Student: The target is a tetratricopeptide repeat family protein from Cyanophyceae: MAGDSYQEGIAAVQAGDFPAAIQAFRRAVAEDPAHTEARYKLAWVLGMSGYLDPALAELEAVLAADPTHVAAHYNRGALLLQKAQLEAEVDGQLDLEVLRQAEAAFQTVMRLDPNDQRAYAFLTLVRRAIRNYQSPAQPSSRSDE

The starting binder is: MSEELREIFLELYEENRDYIYELLGTDDPEEALEYFADKEKEGEKLDDDLKVIYIIAEEVTKGGNIIEFLEEE

Tutor: Every structure and binding effect discussed here is a computational prediction, not a measurement.

Student: The first trial is K51F in the binder. Is it affinity-enhancing, affinity-reducing or affinity-neutral?

Tutor: Strongly affinity-enhancing, by prediction. The starting binder, with Lys51 in its third helix, has no reliable placement on the target. With Phe51 it settles, packing that residue against target Gln117 and Arg118. A nonpolar ring plausibly lies along those side chains, whereas the arginine would repel lysine. This becomes the reference, the design that changes are made in and judged against.

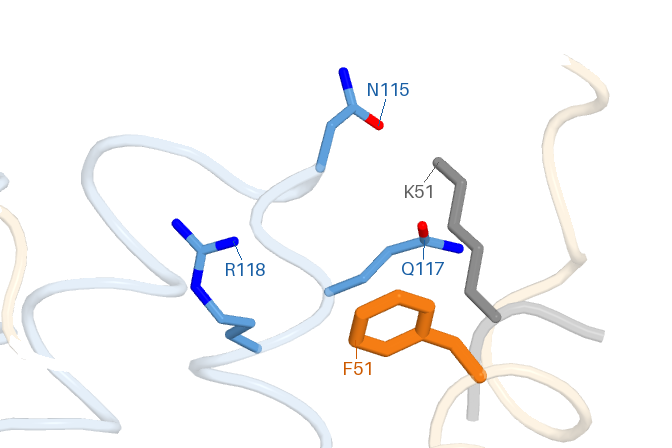
K51F beside target Gln117 and Arg118, with the old side chain gray, the new one orange and target residues blue. Dashes in these pictures mark polar contacts in a single prediction; the text follows the consensus of the predictions, so the two can differ.

Student: Does the L70Q variant hold the target more tightly?

Tutor: Seemingly not; its predicted grip loosens, so the reference stands. Leu70, in the binder's tail, nestles against target Gly47, Met48, Asn75 and Leu79. Gln70 instead hydrogen-bonds to target Tyr40, Asn75 and Asp116 as the binder shifts. Those bonds apparently cannot make up for leaving a largely nonpolar patch.

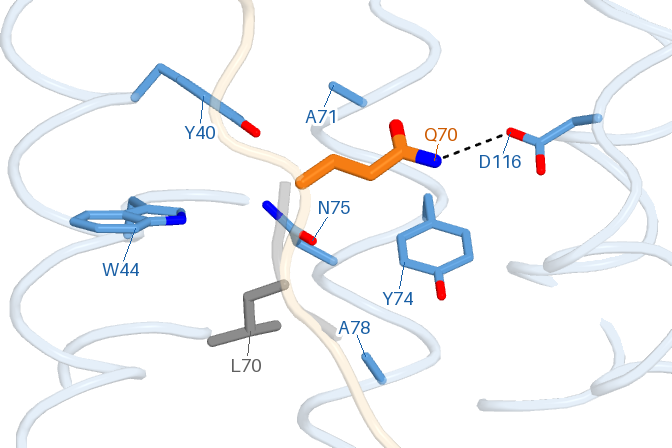
L70Q with target Tyr40, Tyr74, Asn75 and Asp116.

Student: Is binding lost with E3R+I8V+E71F?

Tutor: No, a gain is predicted, and all three enter the reference. Binder Arg3 grazes the target around Leu94, and Val8 keeps isoleucine's partners. In the tail, Phe71 retains backbone hydrogen bonds to target Tyr40 and Asn75, gives up a salt bridge to Arg118, and rests on Ala71 as well as Tyr74. No single change can take the credit.

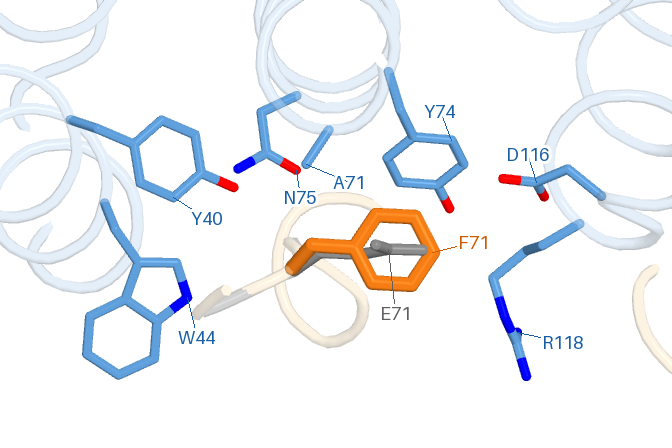
E71F with target Tyr40, Ala71, Tyr74, Asn75 and Arg118.

Student: How would you categorise F51H?

Tutor: Sharply affinity-reducing in the prediction, so Phe51 stays. Phenylalanine lies against target Gln117 and Arg118, but with histidine the binder cannot be placed with confidence. A ring alone seems insufficient; histidine may be too small or too polar.

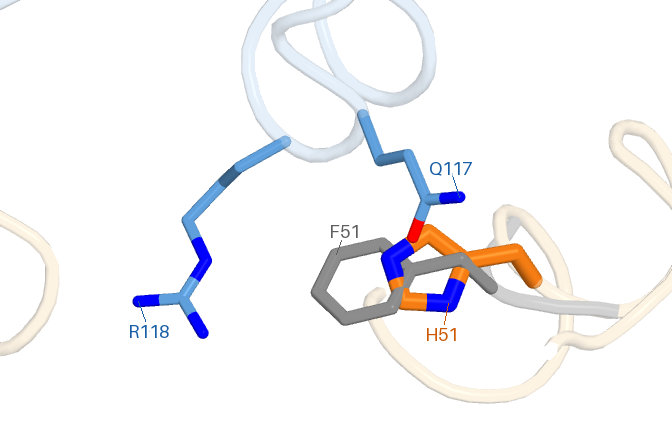
F51H with target Gln117 and Arg118.

Student: Does R3E+L5R+L46F tighten the hold?

Tutor: Seemingly not; the modelled hold is far weaker, and the set is dropped. In the reference, binder Leu5 sits against target Leu81, Gln85 and Leu94, and binder Leu46 bonds through its backbone to target Gln117. The variant has no dependable bound arrangement. Putting arginine's charge among leucines is one possible cause, though it is not tested alone.

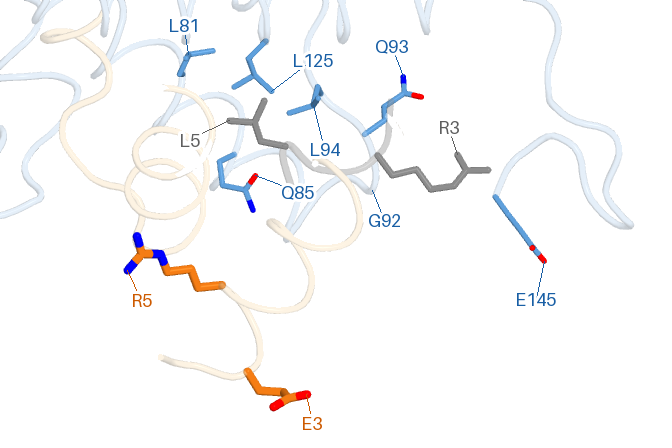
L5R and R3E laid onto the earlier design's pose, near target Leu81, Gln85 and Leu94.

Student: Is binding lost with E72D?

Tutor: Yes, predicted binding declines, and Glu72 stays in the tail. Both residues lean on target Trp44 and make a backbone hydrogen bond to Lys41. Aspartate even adds a salt bridge to that lysine, so the local contacts don't explain the decline.

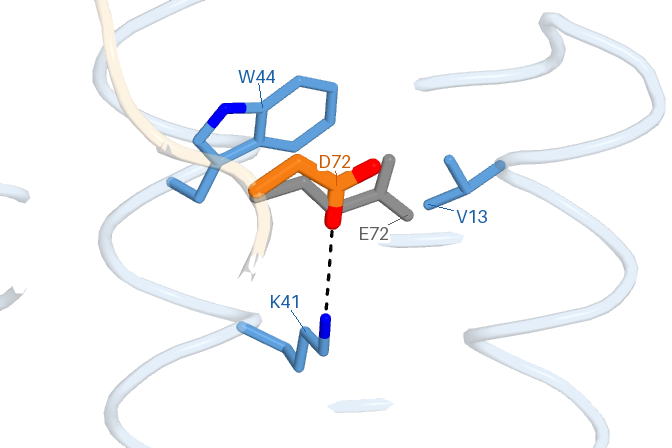
E72D with target Lys41 and Trp44.

Student: Which category fits M1K+R3Q+K45Y+I67M?

Tutor: Affinity-reducing, by a large computed margin, so none is kept. Binder Lys1 loses methionine's contact with target Tyr133, while binder Gln3 gains a backbone bond to target Gly92. Binder position 45 remains marginal. In the tail, Met67 leaves target Met48 for Gly47, Leu52 and Leu79. Either lost contact could matter, but the effects are entangled.

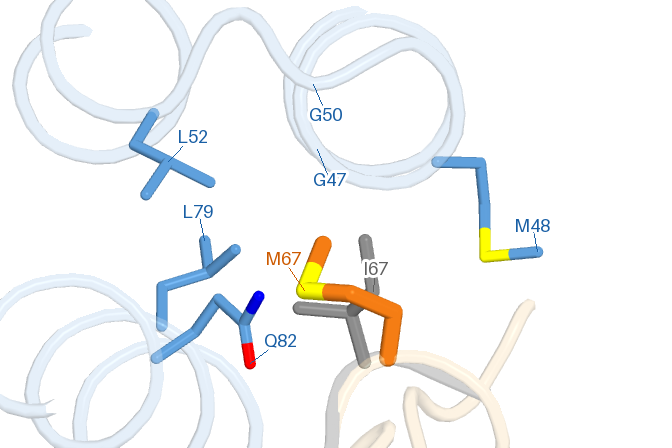
I67M with target Gly47, Met48, Leu52, Leu79 and Gln82.

Student: Does the E73D variant grip more tightly?

Tutor: Seemingly not; a looser grip is expected, and the reference stands. The binder's terminal Glu73 lies near the like charge of target Glu37, whereas the shorter aspartate rests on target Tyr40. That looks helpful, which leaves the result unexplained.

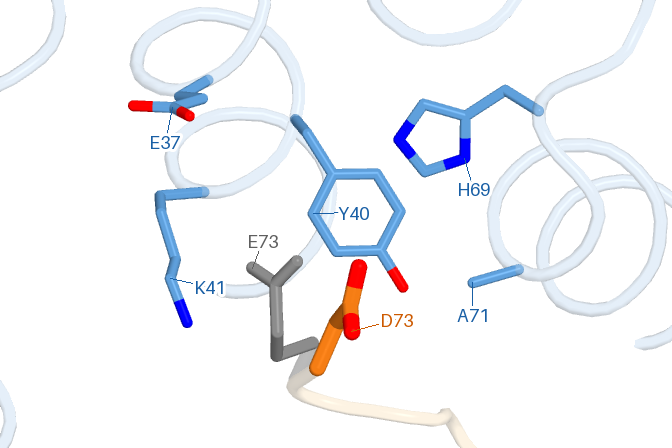
E73D with target Glu37, Tyr40 and Lys41.

Student: Does E11R cost any binding?

Tutor: Yes, predicted binding falls steeply. Glu11, in the binder's first helix, forms a salt bridge with target Arg128 and a hydrogen bond with Asn132. Arg11 only brushes that asparagine, and the binder shifts. Replacing attraction with repulsion is the likely problem, and Glu11 stays.

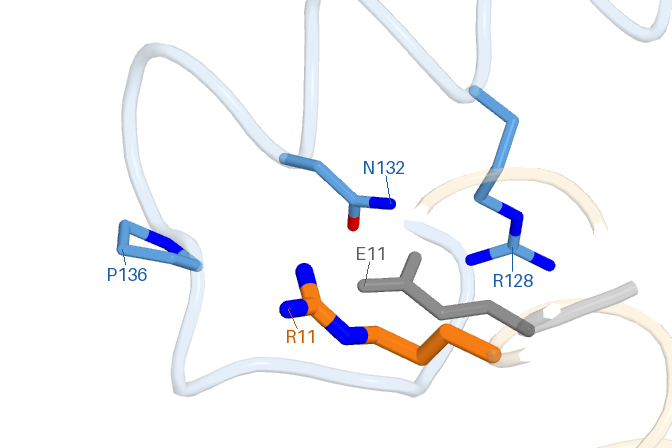
E11R with target Arg128 and Asn132.

Student: How would you classify R3G+K45Y+I67E+F71L?

Tutor: As strongly affinity-reducing by prediction, so it is discarded. In the reference, binder Ile67 covers target Met48 and Gln82, and binder Phe71 covers target Ala71 and Tyr74; the other two positions hardly engage. The variant yields no trustworthy complex. A charge beside methionine or the missing ring might contribute, but neither is isolated.

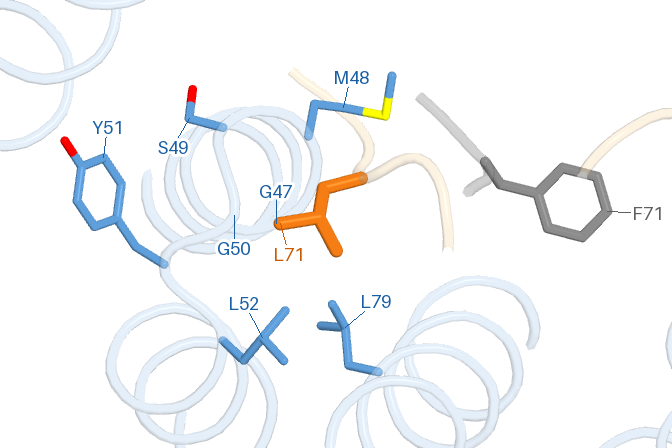
F71L laid onto the earlier design's pose, with target Gly47, Met48, Leu52 and Leu79.

Student: Does R3L give a firmer hold?

Tutor: Seemingly not; the computed hold weakens, so Arg3 stays. Near the binder's start, arginine skims target Ala88, Gln93 and Leu94, and leucine skims only Leu94. Such faint contacts offer little explanation, especially as others appear elsewhere.

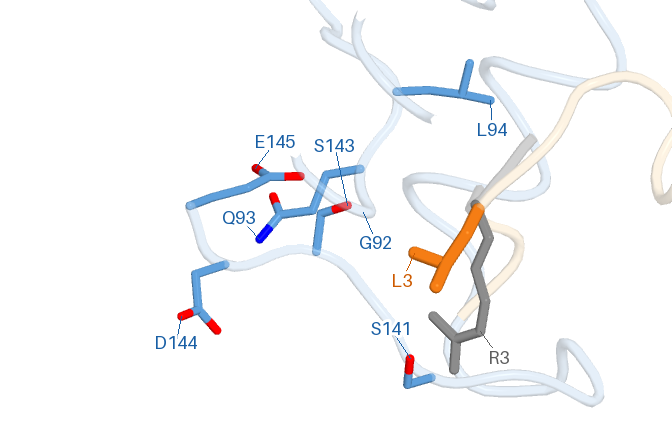
R3L with target Gln93 and Leu94.

Student: Is binding lost with E4T+I67P+F71R+E72K?

Tutor: Yes, modelled binding declines, and the reference is unchanged. Binder Thr4 makes no lasting contact, and Pro67 lets go of target Gln82. Binder Arg71 gains a salt bridge to target Asp116, but it and Lys72 lose their backbone bonds to target Tyr40 and Lys41, respectively. Together the changes may loosen the tail.

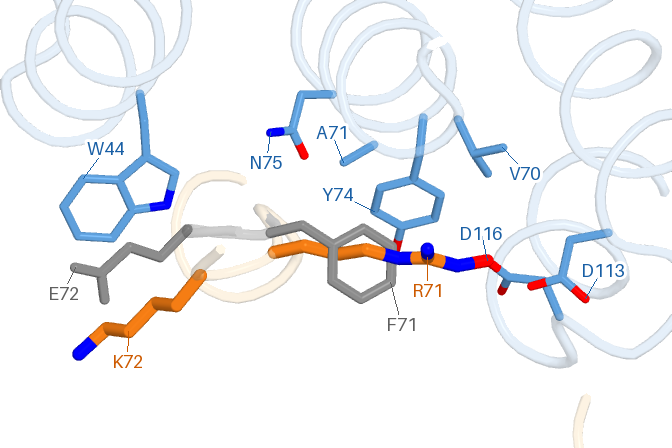
F71R and E72K with target Trp44, Tyr74, Asn75 and Asp116.

Student: Which category does E59L fall into?

Tutor: Affinity-enhancing, as predicted here, and it joins the reference. Glu59, in the binder's third helix, has no stable partner on the target, while leucine lightly meets target Phe122 and Leu125. Binder Ile56 also settles onto that leucine as Val8 leaves it. A nonpolar side chain probably suits this greasy surface better than a charge does.

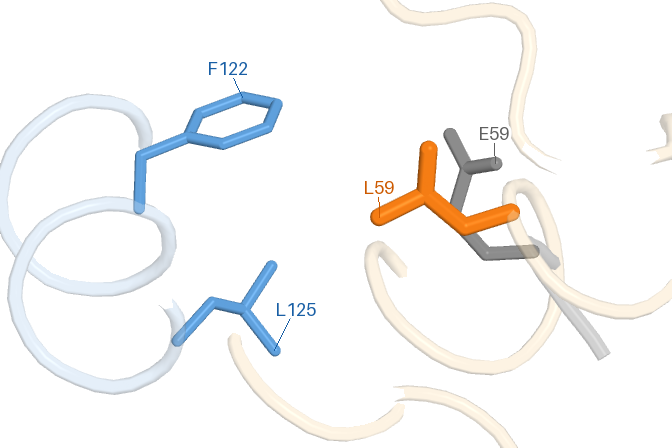
E59L with target Phe122 and Leu125.

Student: Does the D48N variant hold on more tightly?

Tutor: Seemingly not; its predicted grip stays similar, and Asp48 is retained. From the binder's third helix, either residue hydrogen-bonds to target Gln117 and lies against Tyr120, suggesting that the charge is dispensable.

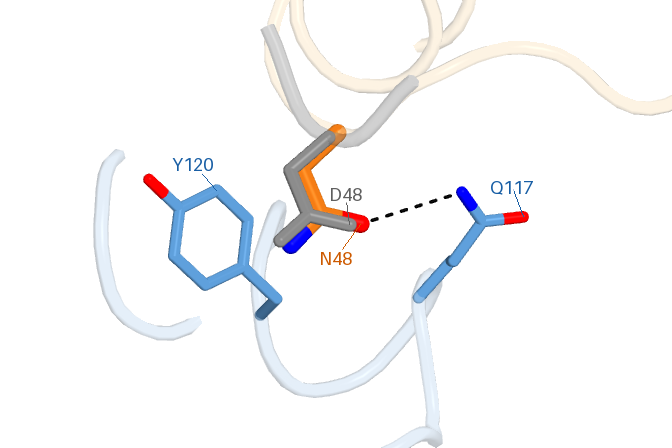
D48N with target Gln117 and Tyr120.

Student: Is binding lost with M1A+R3Y+V60I+E73N?

Tutor: No, computed binding improves, making this the reference. Binder Ala1 keeps target Gly92 but loses Arg142. Binder Tyr3 grazes target Gln93 and Leu94, whereas Arg3 in the outgoing reference rests on target Asn132. Binder position 60 still has no steady contact. At the tail's end, Asn73 turns a glancing contact with target Lys41 into a hydrogen bond. That may help, but the gain belongs to the set.

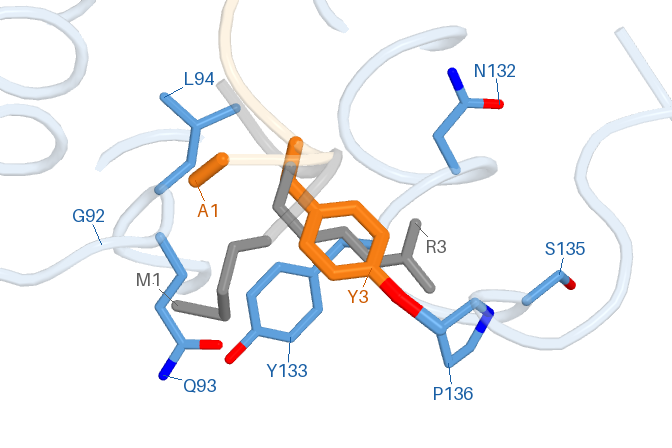
R3Y and M1A with target Gly92, Gln93, Leu94 and Asn132.

Student: How would you categorise E4T alone?

Tutor: Affinity-neutral by prediction, so Glu4 stays. Both residues merely brush target Leu94 from the binder's opening loop, which probably leaves little to gain or lose.

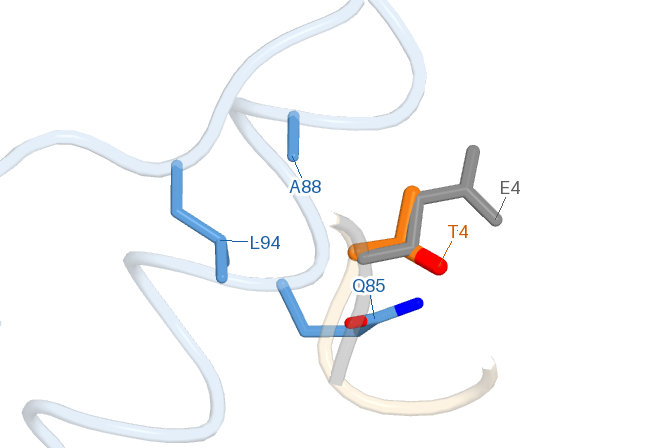
E4T with target Gln85, Ala88 and Leu94.

Student: Does D49Y+I55E+L70W strengthen the grip?

Tutor: Seemingly not; the expected grip is much looser, and the set is rejected. Binder Asp49 is peripheral, but Ile55 fits against target Arg118, Ala121 and Phe122, and binder Leu70 occupies the patch around target Met48 and Leu79. The variant has no convincing placement. Burying a charge or crowding in tryptophan could each be responsible.

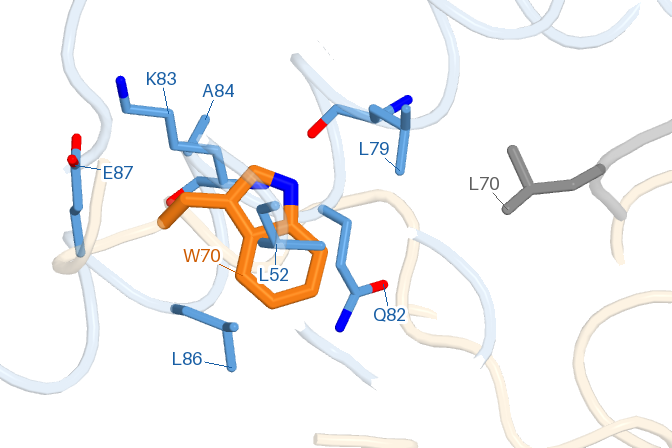
L70W laid onto the earlier design's pose, near target Leu52, Leu79 and Gln82.

Student: Does binding suffer with Y3R?

Tutor: No, it's preserved in the prediction, and Tyr3 stays. Tyrosine skims target Gln93 and Leu94, and arginine only Leu94. This reversal suggests that tyrosine is not what drives the gain of the set that introduces it.

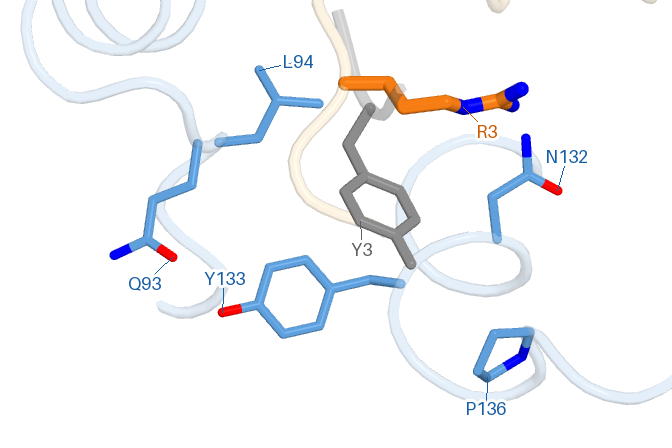
Y3R with target Gln93 and Leu94.

Student: And which category fits L12I?

Tutor: Affinity-neutral, as modelled, so Leu12 is kept. From the binder's first helix, leucine reaches target Leu125 and Arg128, while isoleucine reaches only Arg128. Binder Val8 also parts from target Leu125, so this packing appears to have some slack.

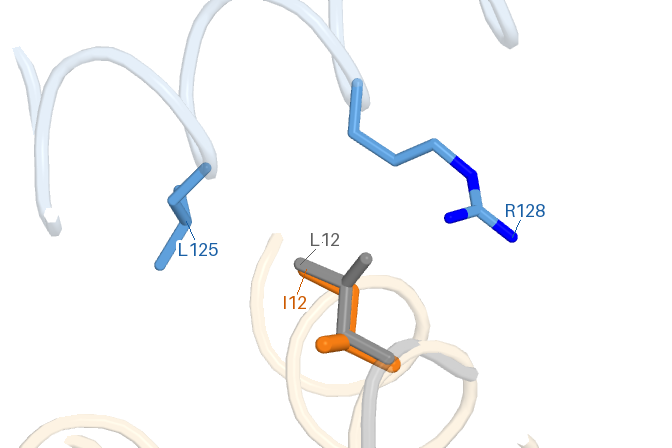
L12I with target Leu125 and Arg128.

Student: Which design comes out best overall?

Tutor: The one carrying M1A+E3Y+I8V+K51F+E59L+V60I+E71F+E73N, which has a confidently modelled interface and is predicted to bind far better than the start: ASYELREVFLELYEENRDYIYELLGTDDPEEALEYFADKEKEGEKLDDDLFVIYIIAELITKGGNIIEFLFEN

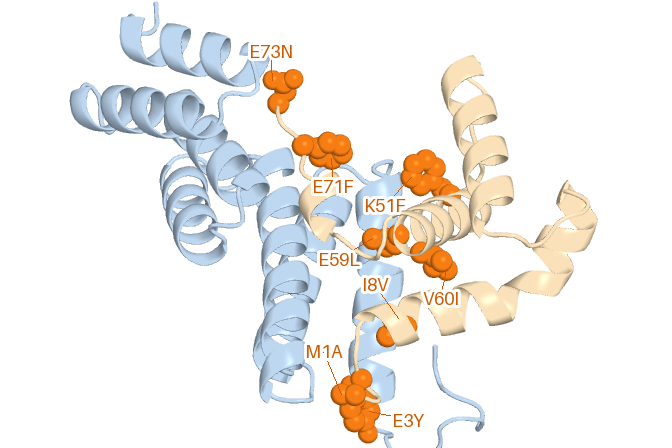
The final complex, with the target pale blue, the binder pale orange and side chains that differ from the start as orange spheres.

Student: What does this target want from a binder?

Tutor: The predictions most clearly favor phenylalanine at binder position 51, against target Gln117 and Arg118. Along the same helix, they favor nonpolar residues, Val52, Ile55, Ile56 and Leu59, facing the target's Tyr120 to Leu125 stretch, though of those four only position 59 is tested alone. In the first helix, the favored design sets Leu5 against target Leu81 and Leu94, and pairs two acids, Glu11 and Glu15, with target Arg128.

In the tail, the predictions favor Leu70 on the patch around target Met48 and Leu79. Nonpolar Ile66, Ile67, Phe69 and Phe71 flank it in the binder, and the tail's backbone hydrogen-bonds to target Tyr40, Lys41, Tyr74, Asn75 and Gln82.

They disfavor lysine or histidine at binder position 51, arginine at 11, glutamine at 70, leucine at 3, and aspartate at 72 or 73. Charges at 5, 55 and 67 are suspect, but only from combined changes. Positions 4, 12 and 48 tolerate the single replacements tried. Overall, the predictions favor matching nonpolar surfaces and keeping an acid opposite target Arg128, while an added hydrogen bond or salt bridge is no guarantee of improvement.